A tryptophan on a loop of the target, a molybdopterin-dependent oxidoreductase from Burkholderia, offered its broad indole ring to a 66-residue helical minibinder. All structures were computed, and every judgment of binding was derived from those modelled interfaces rather than measured.

Target sequence: MKSAFVVMAMWSMAWCNSGYCYNLTISGDISNFTDPEAKEYVFTEADLMRLPVRTIRTSTAWTPVSLFEGVSVLDILKKVGGKGKYITAYTLDDYYGDIPISDFEKYGAILAYKMNGKYLSIENFGPFFIVYPRDTGGGELSGPLYSTRFIWQIYKIIVK

Starting binder: MKKYKQGILKVFVEILEVLGGDEDEVNKIHSKFQYIIKQKEDSELLKELLEILKILLKIVEEIKKQ

Structure prediction before any mutation:
Amino acid sequence: MKSAFVVMAMWSMAWCNSGYCYNLTISGDISNFTDPEAKEYVFTEADLMRLPVRTIRTSTAWTPVSLFEGVSVLDILKKVGGKGKYITAYTLDDYYGDIPISDFEKYGAILAYKMNGKYLSIENFGPFFIVYPRDTGGGELSGPLYSTRFIWQIYKIIVK
Amino acid sequence: MKKYKQGILKVFVEILEVLGGDEDEVNKIHSKFQYIIKQKEDSELLKELLEILKILLKIVEEIKKQ
Repeated sequence: MKSAFVVMAMWSMAWCNSGYCYNLTISGDISNFTDPEAKEYVFTEADLMRLPVRTIRTSTAWTPVSLFEGVSVLDILKKVGGKGKYITAYTLDDYYGDIPISDFEKYGAILAYKMNGKYLSIENFGPFFIVYPRDTGGGELSGPLYSTRFIWQIYKIIVK
Repeated sequence: MKKYKQGILKVFVEILEVLGGDEDEVNKIHSKFQYIIKQKEDSELLKELLEILKILLKIVEEIKKQ
């Protein structure tokens, strides 16, 4: 019996179940591709972990005060050669939302993949969740406009 | 979890944008709506609400075109 192999397999399955090993696909107005025929750049989890880690401690309309950890969309755009003014975030439930890229500069919003030290699961805002620093943002980040920009269950981003 | 809530919130905000109105009243209505939706569990009722709101948005958009 190969106990080491069984333990490694069980460990891998547990991580995939809790974190869901999801890629993030970027397309649209970009100049660098991992798949030139599809005109897409696909970030693996490992690729995202190589980007600078950003954090925001904040409440949201849907969570109490939590520590969110992720990456800046600006760092993603730099990697993919993104040239545009907006992103469209697509979600696993066919929802989509548009966010001006200037929001990431102005407010320091992040694309989160962790909340309170745990990777986001599909059942809990995952795999990716756009979060603004709502609690320190002067009130407007709780208003109607910005409430729609806290987009969860993102799997694909289109630059335009 | 929360499958329909972000779509419900977005369509509701789009309806408010088409209708326009006093900023304080719009913010108040938005806050109350968001609070109510936060309290609901995901269900077929939320799915139906989302579909109703999509229809309502189309109606409001048609009215404002006139």

That tryptophan, Trp62, shared the site with target Trp152 and Tyr95. Binder Lys2 and Lys5 lay against both tryptophans, while binder Gln6 and Lys10 met the tyrosine and hydrogen-bonded to the target's backbone. Binder Leu9, Val13 and His30 covered a target helix bearing Pro144, Ser147 and Thr148. Each trial was built on and compared with the best design so far, called the baseline.

Trial 1 introduced p.Lys38Ala, and the variant was predicted to bind better. The lysine, in the binder's second helix, had only grazed target Ala61 and Trp62, whereas alanine settled against Trp62. A methyl group probably fitted beside the ring more easily than a long, charged chain. The mutation was carried forward.

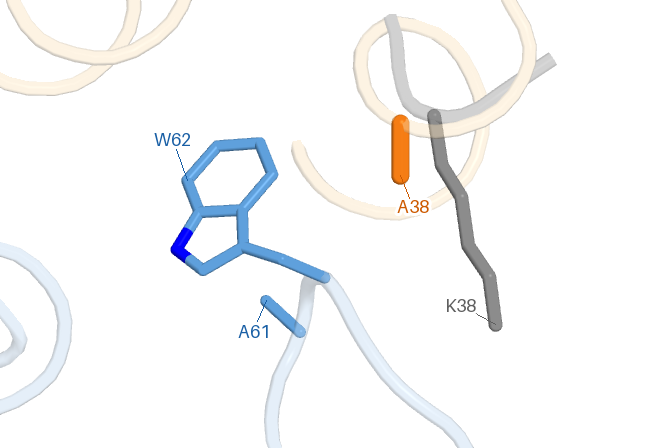
The p.Lys38Ala mutation beside target Ala61 and Trp62, with the old side chain gray, the new one orange and target residues blue. Only one of the repeated predictions is pictured each time, with dashes for its possible hydrogen bonds; the description keeps to bonds found in a majority of the models.

Trial 2 combined p.Lys5Arg, p.Leu9Phe and p.Lys10His, and predicted binding was far worse. In the baseline's first helix, Lys5 had touched target Trp62, Leu9 had spanned target Trp62, Ser147 and Thr148, and Lys10 had engaged target Tyr95 and the Tyr96 backbone. The variant could not be placed reliably, so crowding by the bulkier groups remained a guess.

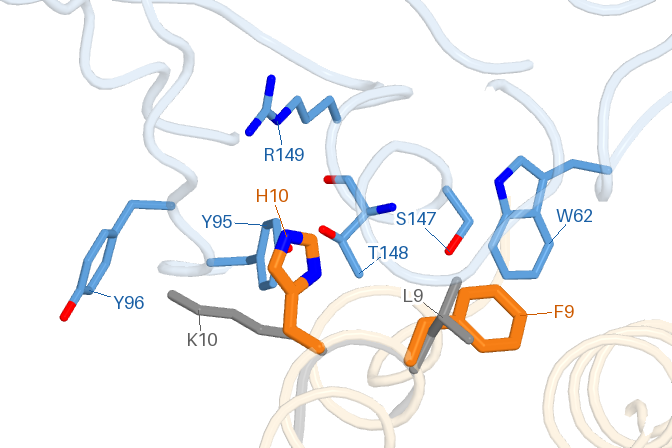
Mutations p.Lys10His and p.Leu9Phe, overlaid on the baseline pose near target Trp62, Tyr95, Ser147 and Thr148.

With p.Lys2Arg, p.Gln6Tyr and p.Leu9Lys, trial 3 was predicted to bind much worse. Binder Lys2 had only brushed target Asp93, but Gln6 had hydrogen-bonded to the backbone of target Trp152. No dependable pose emerged. Tyrosine may have been unable to keep that bond, and lysine may have brought charge into the leucine's packing site.

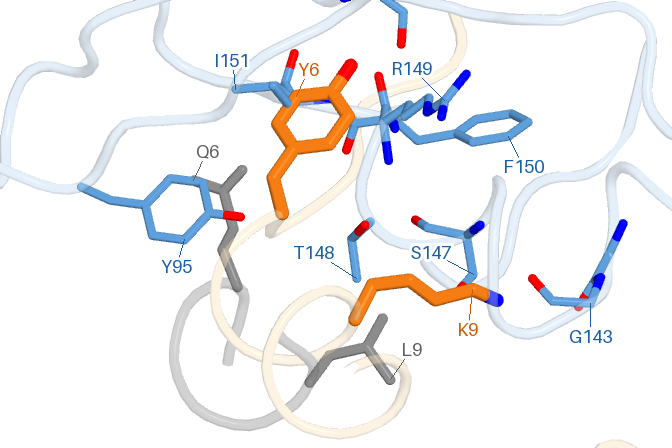
Mutations p.Leu9Lys and p.Gln6Tyr, overlaid on the baseline pose near target Tyr95, Ser147, Thr148 and Ile151.

Trial 4 tested p.Lys3Tyr, p.Lys5Ile and p.Gln34Ser, which together made predicted binding far worse. Binder Lys3, in the N-terminal loop, had touched target Gln153 and bonded through its backbone to target Asp93. Binder Lys5 and Gln34 had reached target Trp62 and Ala61, respectively. Shorter replacements might have lost that reach, but the new pose was too uncertain to tell.

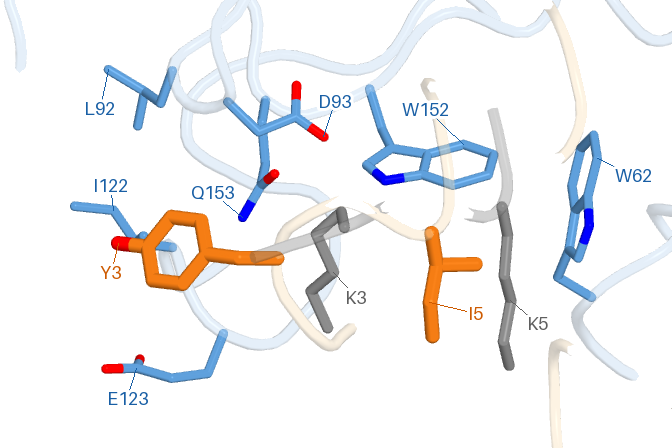
Mutations p.Lys3Tyr and p.Lys5Ile with target Trp62, Asp93, Trp152 and Gln153.

In trial 5, p.Gly7Lys gave a design predicted to bind better. Glycine in the first helix had scarcely reached target Tyr95. Lysine lay along target Asp94 and Tyr95 and hydrogen-bonded to the Asp93 backbone. Its hydrocarbon stem and positive tip plausibly suited an aromatic ring flanked by acidic residues, and replacing glycine may also have steadied the helix. Lys7 joined the baseline.

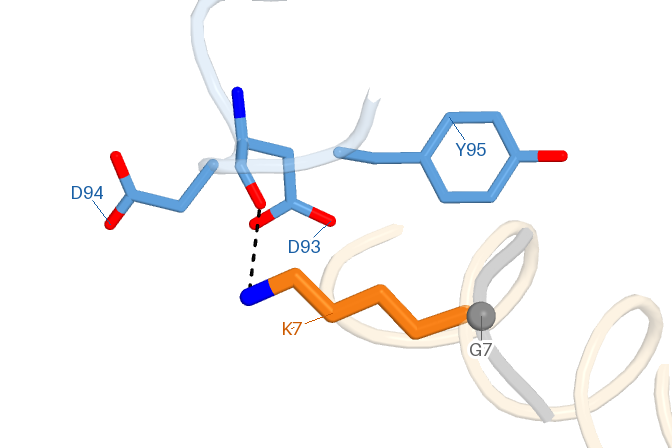
The p.Gly7Lys mutation beside target Asp93, Asp94 and Tyr95.

Trial 6 brought together p.Tyr4Asn, p.Gln6His and p.Leu9Val and was predicted to bind far worse. Binder Asn4 made a backbone hydrogen bond to target Asp93, His6 added target Ile151 to the glutamine's contacts, and binder Gln34 gained target Trp62. Binder Val9 kept Trp62 but lost target Ser147 and Thr148. That loss may have mattered, although such mixed contacts did not explain so large a drop.

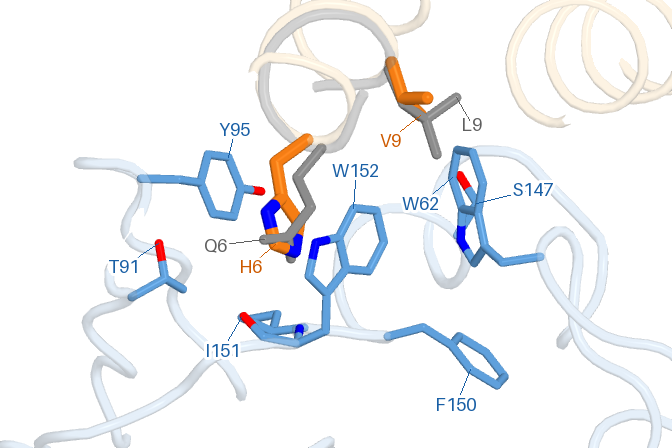
Mutations p.Gln6His and p.Leu9Val with target Trp62, Tyr95, Ser147, Ile151 and Trp152.

For trial 7, p.Lys3Gln, p.Lys5Arg and p.Val13Ile, the prediction was much worse binding. Binder Lys3 had lacked a stable partner in this baseline, while Lys5 had rested on target Trp62 and Val13 on target Pro144 and Thr148. Enlarging either packed residue could have spoiled the fit, but there was no trustworthy pose in which to check.

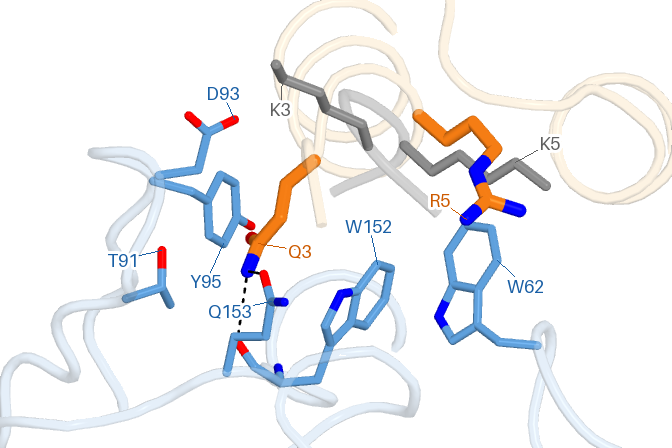
Mutations p.Lys3Gln and p.Lys5Arg with target Trp62, Asp93, Trp152 and Gln153.

Trial 8, p.Lys28Glu, left predicted binding about the same. Neither side chain at this second-helix position made lasting contact with the target, which probably explained why reversing the charge mattered so little. The baseline kept lysine.

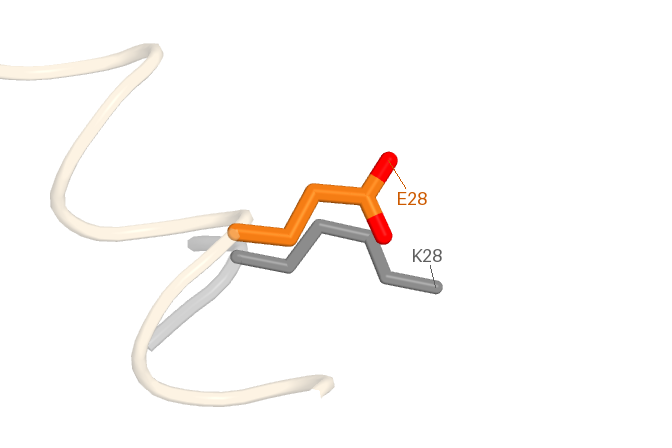
The p.Lys28Glu mutation, with no target residue near enough to draw.

Trial 9 carried p.Tyr4Leu, p.Val26Ile and p.His30Tyr, and the design was predicted to bind far worse. Binder Tyr4 and Val26 had made only glancing contacts. His30, in the second helix, had sat against target Gly143 and Pro144 and hydrogen-bonded to Ser147. A longer tyrosine might not have matched that geometry, though the variant's placement was too uncertain to assign blame.

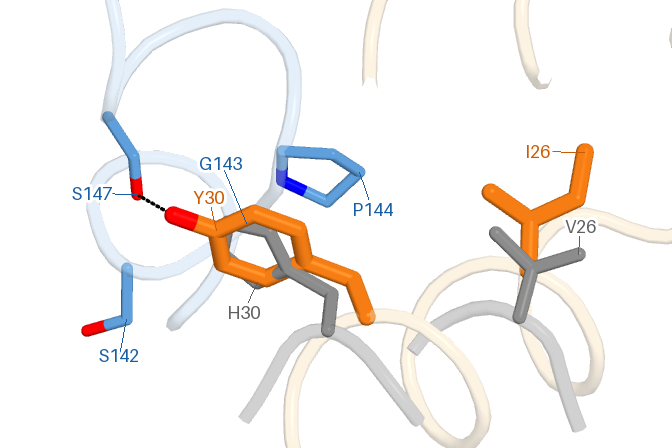
Mutations p.His30Tyr and p.Val26Ile with target Ser142, Gly143, Pro144 and Ser147.

After p.Lys2Thr, p.Tyr4Phe and p.Leu9Ile in trial 10, predicted binding was much worse. Binder Lys2 had lain across target Phe125 and Trp152, Tyr4 had skimmed target Asp93, and Leu9 had bridged target Trp62 and the target helix. Threonine offered less reach and isoleucine branched closer to the backbone, but without a reliable pose neither could be established as the cause.

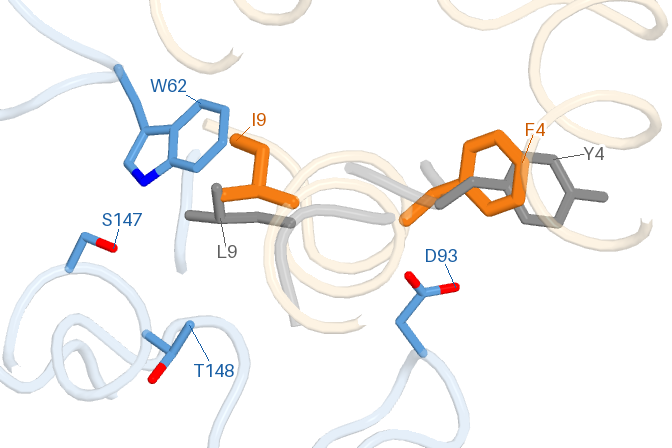
Mutations p.Leu9Ile and p.Tyr4Phe, overlaid on the baseline pose near target Trp62, Asp93, Ser147 and Thr148.

Trial 11 joined p.Gln6His, p.Val26Ile and p.Gln34Met in a design predicted to bind better. Binder His6 preserved the glutamine's contacts with target Tyr95 and Trp152, backbone hydrogen bond included, and added packing against Thr91 and Ile151 and a hydrogen bond to Asp93. Binder position 34 shifted from target Ala61 to Trp62, a natural partner for flexible, nonpolar methionine. Ile26, like valine, hardly reached target Pro144.

Elsewhere, binder Lys2 gained target Trp62, Leu9 lost it, and Lys7 lost its bond to the target backbone. The new packing at positions 6 and 34 seemed the likeliest benefit, although no mutation was isolated. All three entered the baseline.

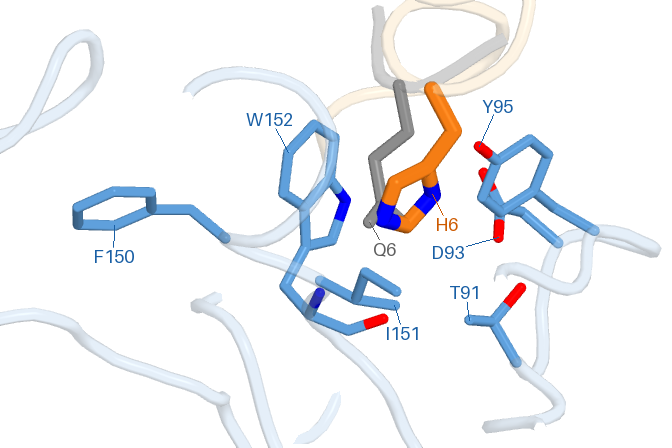
The p.Gln6His mutation among target Thr91, Asp93, Tyr95, Ile151 and Trp152.

Trial 12 made p.Leu16Val, p.Ile37Phe and p.Ala38Met and was predicted to bind far worse. Binder position 16 lost its faint contact with target Pro144. Phe37 only brushed target Trp62, where isoleucine had packed, and binder Lys2 lost that ring too, although Met38 touched both target Ala61 and Trp62. Extra bulk on the second helix may have disturbed the arrangement around the indole.

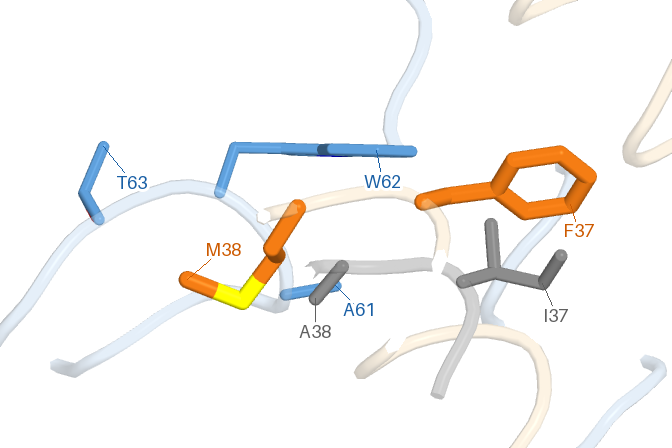
Mutations p.Ala38Met and p.Ile37Phe beside target Ala61, Trp62 and Thr63.

In trial 13, p.Met1Gln, p.Lys2His and p.Leu9Asn left predicted binding essentially unchanged. Binder position 1 stayed marginal, and His2 kept target Phe125 and Trp152 but not Trp62. Asn9 traded packing on the target helix for a hydrogen bond to its Ser147. Binder Tyr4 gained a backbone bond to target Asp93, while His30 lost target Gly143. Gains and losses apparently cancelled, and the baseline stood.

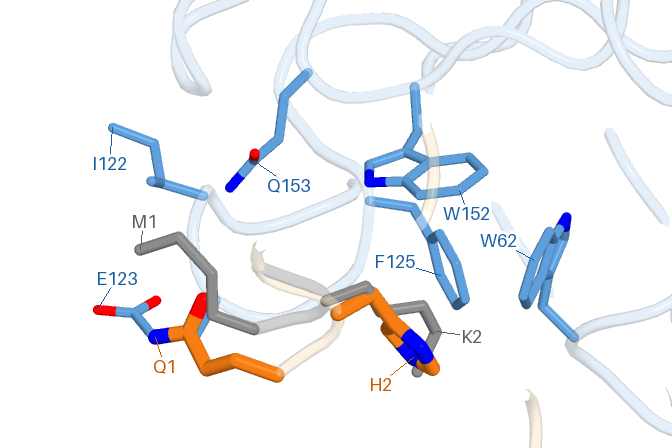
Mutations p.Lys2His and p.Met1Gln with target Trp62, Glu123, Phe125 and Trp152.

With p.Met1Tyr, p.His6Asn and p.Ile37Met, trial 14 was predicted to bind much worse. Binder Tyr1 gained packing on target Glu123, Met37 retained target Trp62, and Lys7 recovered its backbone partner. However, Asn6 lost both of the histidine's hydrogen bonds along with target Thr91 and Ile151, and binder Lys2 and Ala38 came away from Trp62. Asparagine was perhaps too small to fill the histidine's place.

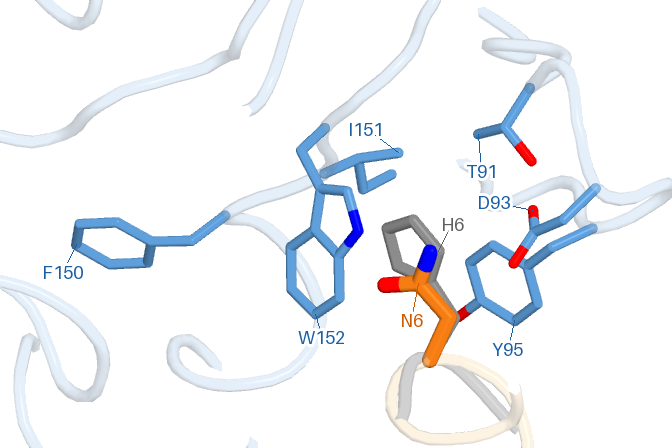
The p.His6Asn mutation among target Thr91, Asp93, Tyr95, Ile151 and Trp152.

Trial 15 tested p.Glu61Arg, with no appreciable change in predicted binding. This position in the binder's third helix had no persistent target partner with either charge, and the mutation was not kept.

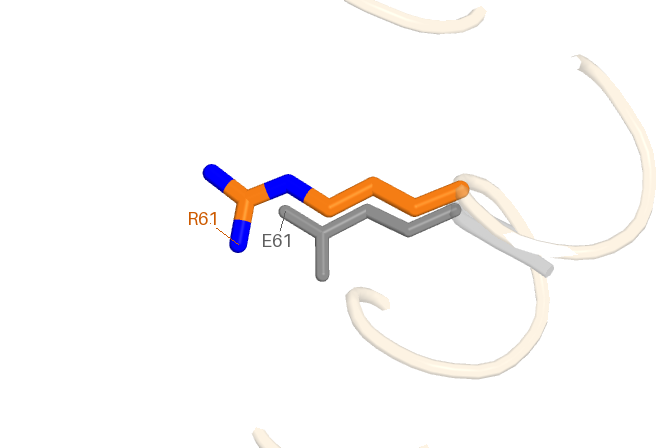
The p.Glu61Arg mutation, with no target residue within drawing range.

Trial 16 combined p.Leu9Val, p.Val11Thr and p.Lys65Gly, and the result was predicted to bind better. Binder Leu9 had touched target Ser147 and Thr148, whereas valine touched Trp62 and Ser147. Binder Met34 also gained Ser147, while positions 11 and 65 remained off the interface.

Valine had appeared in trial 6 with the opposite outcome, so its value probably depended on the accompanying residues. Here it may have left room for Met34, though indirect effects of the other two mutations could not be excluded. All three were carried forward.

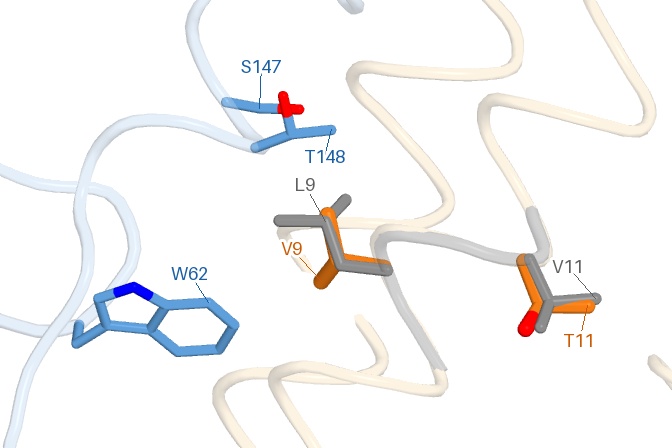
Mutations p.Leu9Val and p.Val11Thr with target Trp62, Ser147 and Thr148.

Trial 17, comprising p.Tyr4Gly, p.His6Gln and p.Ala38Lys, was predicted to bind worse. Binder Gln6 gave up target Thr91 and Ile151, and Lys38 only grazed target Ala61 and Trp62. In return, binder Gly4 made a backbone hydrogen bond to target Asp93, Lys7 formed a salt bridge with target Asp94, and Lys10 reached target Thr148. These additions apparently did not offset the lost packing or glycine's flexibility, and the baseline was retained.

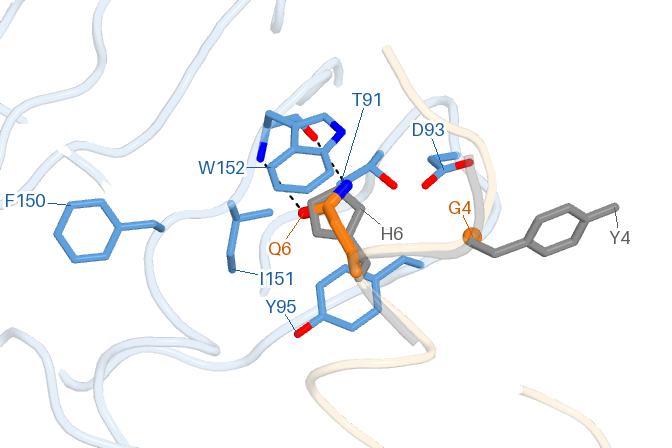
Mutations p.His6Gln and p.Tyr4Gly with target Thr91, Asp93, Tyr95, Ile151 and Trp152.

Trial 18 repeated p.Lys28Glu on the newer baseline, and the variant was predicted to bind about as well. Once more, neither lysine nor glutamate held a contact with the target, and the mutation was not adopted.

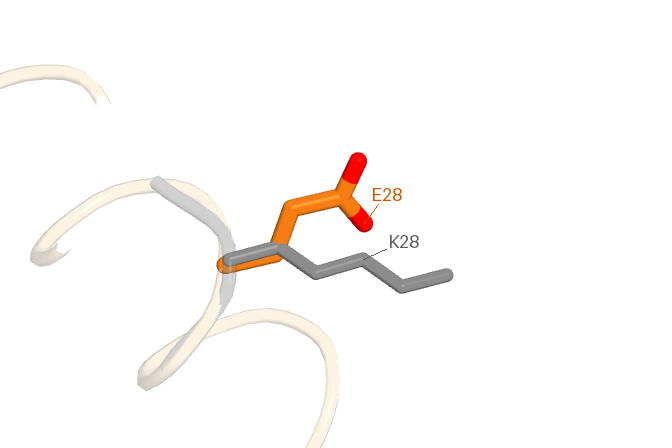
The p.Lys28Glu mutation, with no target residue close enough to show.

The best design overall came from trial 16 and was predicted to bind far better than the start, with a confidently modelled interface. It carried p.Gln6His, p.Gly7Lys, p.Leu9Val, p.Val11Thr, p.Val26Ile, p.Gln34Met, p.Lys38Ala and p.Lys65Gly.

Final binder: MKKYKHKIVKTFVEILEVLGGDEDEINKIHSKFMYIIAQKEDSELLKELLEILKILLKIVEEIKGQ

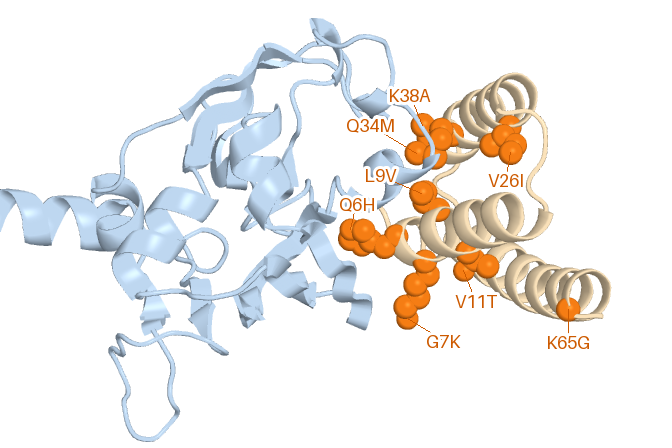
The whole final complex, with the target pale blue, the binder pale orange and side chains that differ from the start as orange spheres.

The predictions favored a binder that surrounded target Trp62 with aliphatic groups: the stems of Lys2 and Lys5, compact Val9, and Met34, Ile37 and Ala38 from the second helix. At target Tyr95 and Trp152, they favored a histidine at binder position 6, which combined broad packing with a hydrogen bond to the target backbone. Binder Lys7 and Lys10 supplied long chains against the tyrosine, with Lys7 bonding to the target Asp94 backbone in the final model. On the target helix, nonpolar binder Val13 covered Pro144 and Thr148, while binder His30 hydrogen-bonded to Ser147. Only Ala38 and Lys7 had shown their predicted benefit as single mutations.

The predictions disfavored combinations that enlarged binder positions 37 and 38, put tyrosine or asparagine at 6, put phenylalanine, lysine or isoleucine at 9, or replaced Tyr4, Lys5 or His30, although none of those changes was tested alone. Charge reversals away from the interface made little difference. Overall, the models favored close-fitting side chains around the target's aromatic rings, with the hydrogen bonds from binder positions 6 and 30 preserved.